# Fitting a nanobody to the strands of a BIG2 domain

A surface built from β-strands poses an awkward chemical problem. Oily side chains lie beside polar ones, so a binder has to cover the first kind without stranding the second away from water. Our target, a BIG2 domain-containing protein from Acidobacteriota, offers such a mixture, and our binder is a nanobody.

Target sequence, possibly one domain of the protein: MAIGILLAGFLLPSCGFKRKLVSITMIPSTATLTGPGVNIQFQAIGNYEHPPDHGDISNSVNWASAAPQIVTIDQAGLATSTTGCGTGITITATAHSDPHDSESGVVIGTATVAVAQPGGICP

Starting nanobody: QVQLVESGGGLAKPGGSLRLSCVATGTISDLSFMGWYRQAPGKDRELVAEINHDGFKIYADSVKGRFTISRDDAKNAVYLQMSDLKSEDTAVYYCNIFTFDVLGGGPINYDYWGQGTRVTVSS

This is the structural model for those sequences.
Amino acid sequence: MAIGILLAGFLLPSCGFKRKLVSITMIPSTATLTGPGVNIQFQAIGNYEHPPDHGDISNSVNWASAAPQIVTIDQAGLATSTTGCGTGITITATAHSDPHDSESGVVIGTATVAVAQPGGICP
Amino acid sequence: QVQLVESGGGLAKPGGSLRLSCVATGTISDLSFMGWYRQAPGKDRELVAEINHDGFKIYADSVKGRFTISRDDAKNAVYLQMSDLKSEDTAVYYCNIFTFDVLGGGPINYDYWGQGTRVTVSS
Repeated sequence: MAIGILLAGFLLPSCGFKRKLVSITMIPSTATLTGPGVNIQFQAIGNYEHPPDHGDISNSVNWASAAPQIVTIDQAGLATSTTGCGTGITITATAHSDPHDSESGVVIGTATVAVAQPGGICP
Repeated sequence: QVQLVESGGGLAKPGGSLRLSCVATGTISDLSFMGWYRQAPGKDRELVAEINHDGFKIYADSVKGRFTISRDDAKNAVYLQMSDLKSEDTAVYYCNIFTFDVLGGGPINYDYWGQGTRVTVSS
């Protein structure tokens, strides 16, 4: 076994930490944005086992909005309302349980967003 | 000012039980992770159990099936029911509350620690 070339994915013998992502907690879990161009920053907190831990992984997850025509989200978790309206819009944060193995399980956190406009006027 | 007041530590025999309590004075956000860490002599501090605001729980492998974490948001309290105690559970146990206040369009995190309560398990 050529340990010195494990840049190609061979396992190294190590006593290092190897935690497993088991869930993602979204902060906040719900939000209402009133008016267009309103921002809210979501935070994705990874929950881990072996050993148990938590950590902010907002910059390591894939962010998505179920309705980007109503609320967009960037890859840092910053959501922005549009001129649209809607309720029950899902924001997702997605990561692998092992960030160094794209074939490891997929872990998804969700939040729910509503966008309302002043005076109730929606396109 | 938030202060964490811990209680319930003490001396137990192997196989015995203890219940740790931690109550926060002052006002804390409901968006929080509440937990118990421990530090045995000559060892690093480790997470024992944690419960988030959604009720999701994480335990160290060494305590699964023996310890139960719970919270009471009306009292700003977190509890650790410790059963089937072993000599390896001997440590100072620290209450931790990690809060997420959503201000200015994004979360602001605060980290509060108790002073610790000693648990000794010996025959």

Residues are numbered sequentially along each chain, without an antibody numbering scheme. All structures and outcomes here are computed, so treat them as plausible predictions that no experiment has checked.

At the start, the nanobody's CDR1 and CDR2 loops lie against strands carrying target T25, I45 and N47. CDR3 reaches target I27, P28, Q41 and Q43, while the framework meets target E49, H50 and P52. A script chooses the mutations, and each design is built on and compared with the best so far, the incumbent.

## The CDR loops along the strands

What does F33S+V102W do?

Result: Predicted binding is reduced. Binder F33 originally rests on target T25, I45 and H54, and binder V102 on target P28. Serine removes a broad ring while tryptophan adds considerable bulk. Either could be disruptive, but the model cannot place this variant reliably.

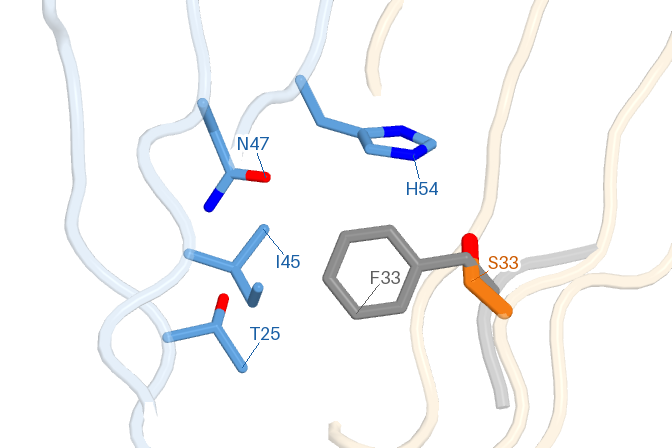
F33S laid onto the earlier pose near target T25, I45 and H54, with the old side chain gray, the new one orange and target residues blue. Only one of the repeated predictions is pictured each time, with dashes for its possible hydrogen bonds; the text counts only contacts that most of the models share.

How does F33Y+N52D fare?

Result: The calculation disfavors it. Tyrosine adds a hydroxyl to the ring beside target I45, and aspartate puts a charge where binder N52 hydrogen-bonds to target T25. Burying either group may be costly, though no dependable pose emerges to show it.

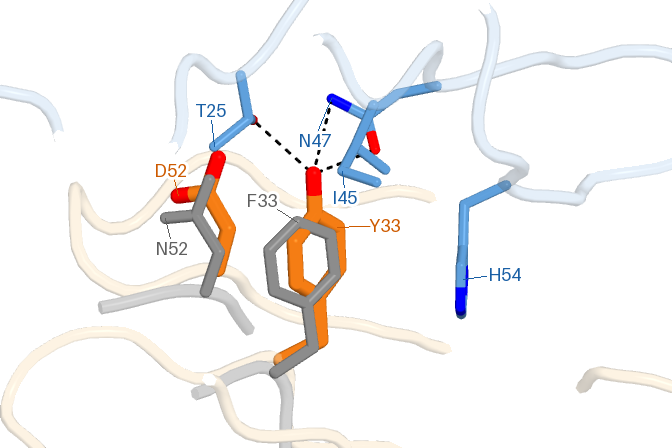
F33Y+N52D near target T25, I45, N47 and H54.

What happens with L31F+F56Y?

Result: Computed binding goes down. In the incumbent, binder L31 grazes target I27, and binder F56 lies over target V22, S23 and N47. Both replacements are larger, but the pose is again uncertain and neither can be singled out. The starting design stays.

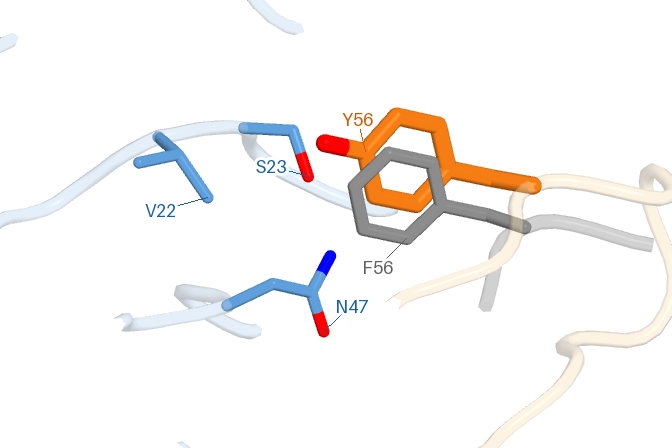
F56Y beside target V22, S23 and N47.

## CDR3 and the flanks of CDR2

What does V102M do on its own?

Result: Predicted binding is improved, and this becomes the incumbent. Valine reaches only target P28, whereas methionine also reaches target I40. A longer, flexible, nonpolar chain seems to suit this oily patch, even though binder F100 loses its contact with target Q43.

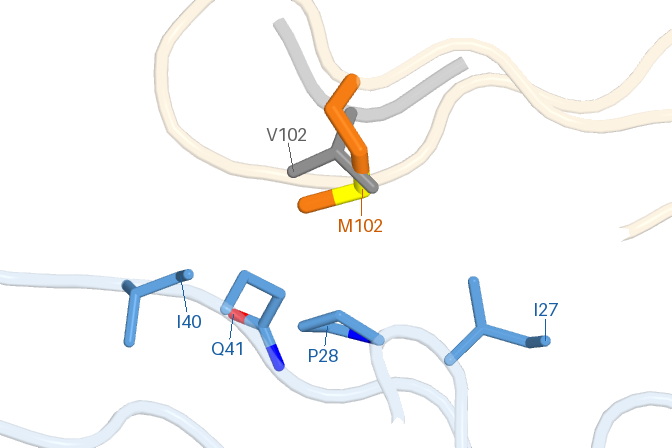
V102M near target P28 and I40.

How about I58K+G106R?

Result: The pair is favored by the calculation, and both mutations are kept. Like isoleucine, binder K58 leans on target P52, but it adds hydrogen bonds to target N47 and the backbone of target D53. Binder R106 settles against target Q41, which glycine hardly reached.

Long chains with polar tips plausibly suit these spots, though the credit cannot be divided. The gain comes despite some lost contacts, including the hydrogen bond from binder N52 to target T25.

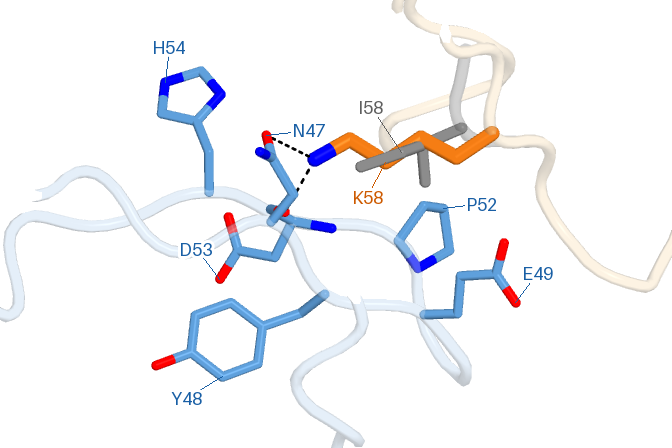
I58K near target N47, P52 and D53.

Where does D54S+F100Y lead?

Result: Computed binding drops sharply, and the model finds no trustworthy pose. Binder D54 has no consistent target contact in the incumbent, while binder F100 covers target I27 and I45. A hydroxyl among those hydrocarbon side chains is a reasonable suspect, but it is not tested alone.

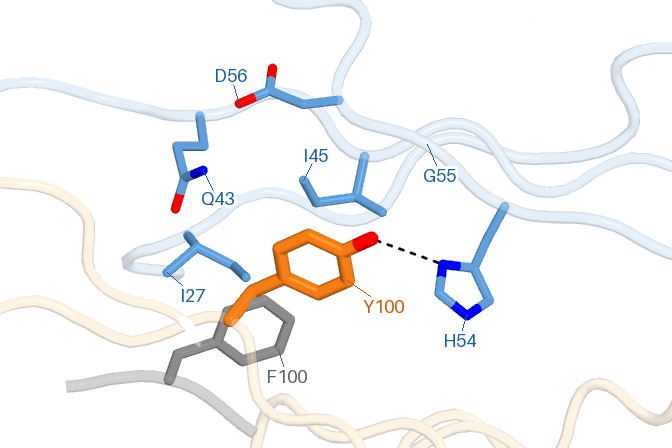
F100Y near target I27, Q43 and I45.

## Binder position 56 and the CDR3 contacts

What comes of F56R+N109Q?

Result: Predicted binding is reduced. Arginine only brushes target V22 and S23, where phenylalanine sat against V22. Binder Q109 keeps asparagine's hydrogen bond to target Q43, lies against that residue and adds a bond to target D56. These extra contacts do not translate into a better design.

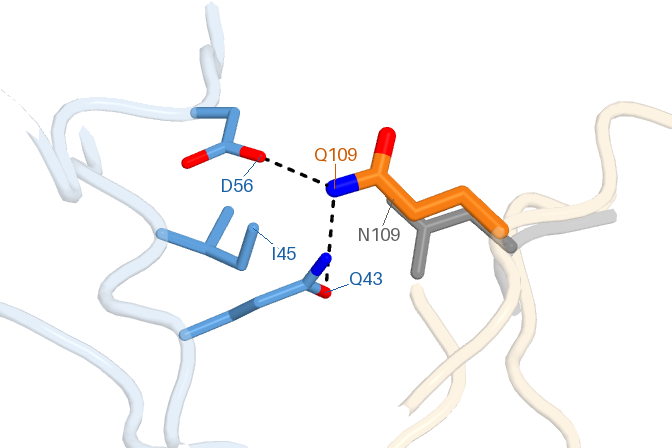
N109Q near target Q43 and D56.

And F56R alone?

Result: Predicted binding is essentially unchanged, so F56 stays. Arginine trades the contact with target V22 for a hydrogen bond to target S23, while binder K58 loses its bond to target N47. The exchange appears roughly even, which suggests that the previous drop involves N109Q or the pairing.

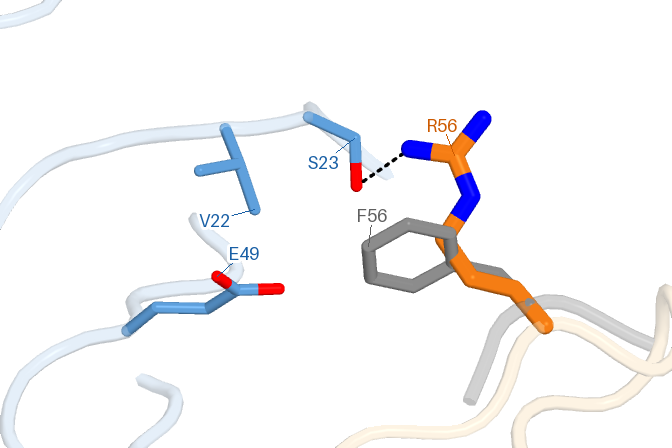
F56R near target V22 and S23.

What is the effect of P107L?

Result: The calculation strongly disfavors it and cannot settle on a pose. Binder P107 nestles against target Q41 and Q43, close to the backbone hydrogen bond between binder G105 and target Q41. Leucine is also nonpolar but lacks the ring that restrains the backbone, so the loop may lose a useful shape.

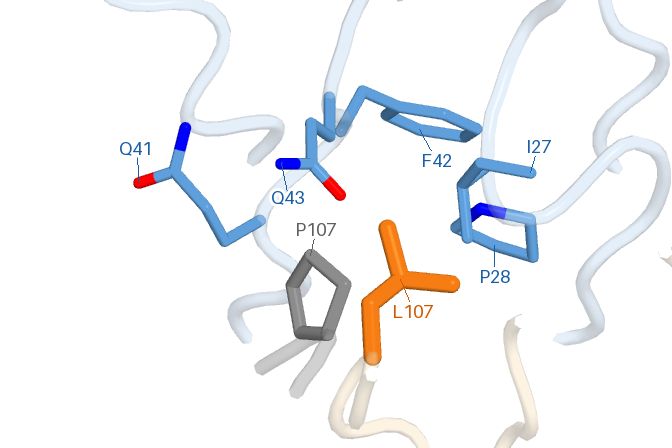
P107L laid onto the earlier pose near target Q41 and Q43.

How does F56R+F100Y+M102V fare?

Result: Computed binding goes down steeply, and the pose shifts. Binder Y100 keeps target I27 but loses I45, and valine at 102 gives up target I40. Binder R56 leaves target V22 and only skims S23, and the bond from binder K58 to target N47 disappears.

Since F56R alone is neutral, the loss of nonpolar contact in CDR3 is the likelier cause. Undoing V102M probably contributes, and F100Y has now appeared in two large declines.

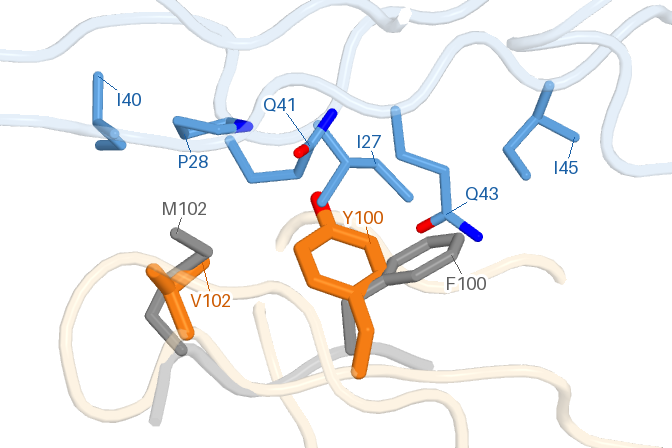
F100Y+M102V near target I27, P28, I40 and I45.

## Around target T25, I27 and P52

What does L31I+D54S do?

Result: Predicted binding is reduced. Binder L31 now sits against target I27, and isoleucine, which branches closer to the backbone, fails to hold that contact. Neither residue at binder position 54 engages the target steadily. Binder F100 gains target P28, but binder K58 loses target N47 and P52, so the effects spread beyond the mutated sites.

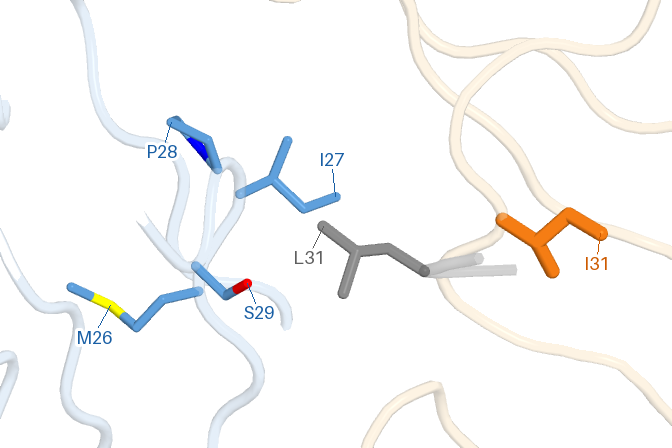
L31I near target I27 and P28.

What happens with N52P+H53F+N109Q?

Result: Computed binding goes up, and all three mutations enter the incumbent. Histidine at binder position 53 scarcely meets target T25, whereas phenylalanine spreads across target T25, I27 and S29. Proline at binder position 52 stays as marginal a contact as asparagine, and binder Q109 loses the hydrogen bond to target Q43.

Nearby, binder D54 gains a hydrogen bond to target T25 and binder L31 reaches target P28, while binder F33 lets go of target H54. The new ring is an appealing explanation, perhaps with proline shaping the loop, but no design separates them.

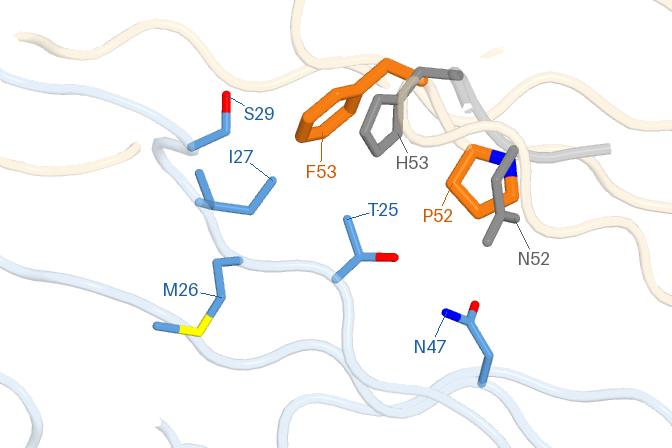
H53F+N52P near target T25, I27, S29 and N47.

What is the effect of Y59M?

Result: Predicted binding is about the same, and Y59 stays. Tyrosine makes only glancing contact with target P52, and methionine does likewise with target E49 and P52. The position seems too peripheral for this swap to matter.

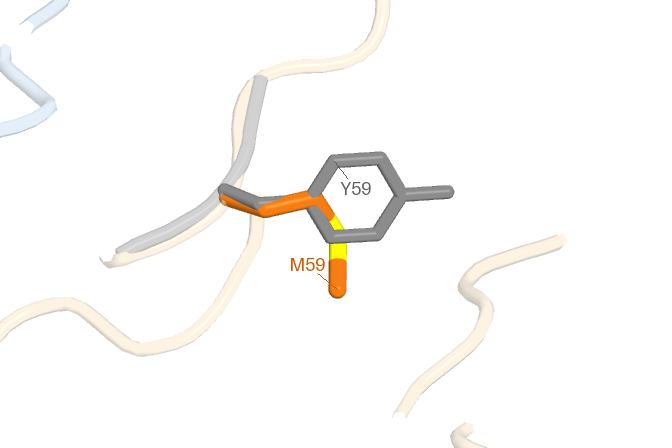
Y59M, with no target residue close enough to be drawn.

What about F53Y?

Result: The calculation is about neutral, so F53 is retained. Tyrosine preserves the contacts with target T25, I27 and S29 and adds hydrogen bonds to the backbone of target M26 and S29. Those bonds may simply repay the cost of taking the polar groups out of water.

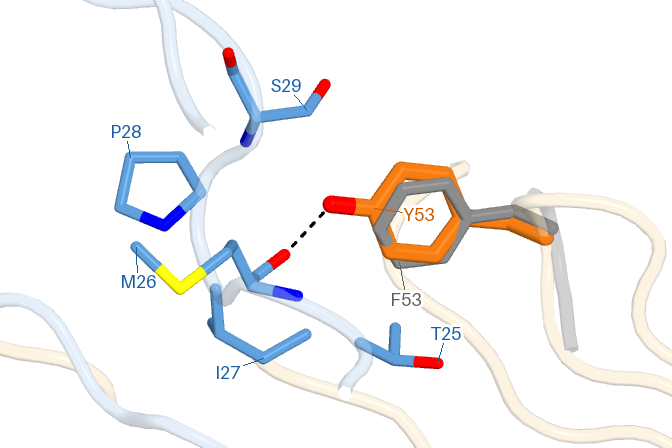
F53Y near target T25, M26, I27 and S29.

Where does P107N lead?

Result: Predicted binding is greatly reduced, and the placement becomes unreliable. Asparagine could in principle hydrogen-bond to target Q41 and Q43, where proline rests, yet it fares as poorly as leucine did. With both polar and nonpolar replacements disfavored, proline's shape and rigidity are the likely common factor.

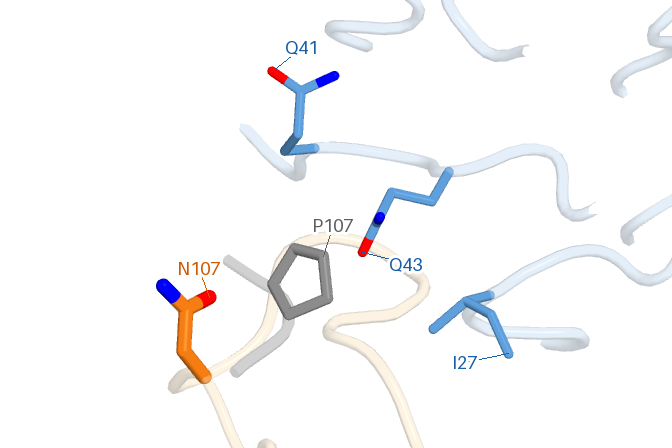
P107N laid onto the earlier pose near target Q41 and Q43.

## The whole interface

The best design carries N52P+H53F+I58K+V102M+G106R+N109Q. Its predicted binding is far better than that of the start, and the model is confident about its interface.

Its sequence: QVQLVESGGGLAKPGGSLRLSCVATGTISDLSFMGWYRQAPGKDRELVAEIPFDGFKKYADSVKGRFTISRDDAKNAVYLQMSDLKSEDTAVYYCNIFTFDMLGGRPIQYDYWGQGTRVTVSS

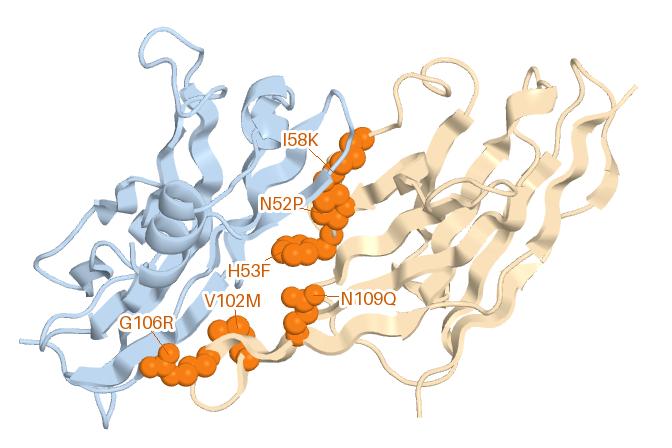
The final complex, with the target pale blue, the binder pale orange and side chains that differ from the start as orange spheres.

The predictions favor nonpolar cover for the patch formed by target T25, I27, P28, I40 and I45. Binder L31, F33 and F100 supply much of it, together with an aromatic ring at 53, either phenylalanine or tyrosine. Methionine at 102 extends that cover to target I40 and is the one gain traced to a single mutation. Beside target Q41 and Q43, the calculation prefers proline at binder position 107, near the backbone bond made by G105.

Around this core, the favored design pairs polar groups: binder D54 with target T25, binder K58 with target N47 and the D53 backbone, and binder E50 with target H54. Framework D61 and K64 meet target H50 and E49, respectively, though E50, D61 and K64 are never varied. Binder positions 56 and 59 tolerate arginine and methionine, respectively.

The clearest thing to avoid is replacing P107. Designs that change F33, L31 or F100 are also disfavored, although those mutations always come with others. Extra hydrogen bonds alone are no assurance of better predicted binding, and the predictions favor keeping the nonpolar patch covered.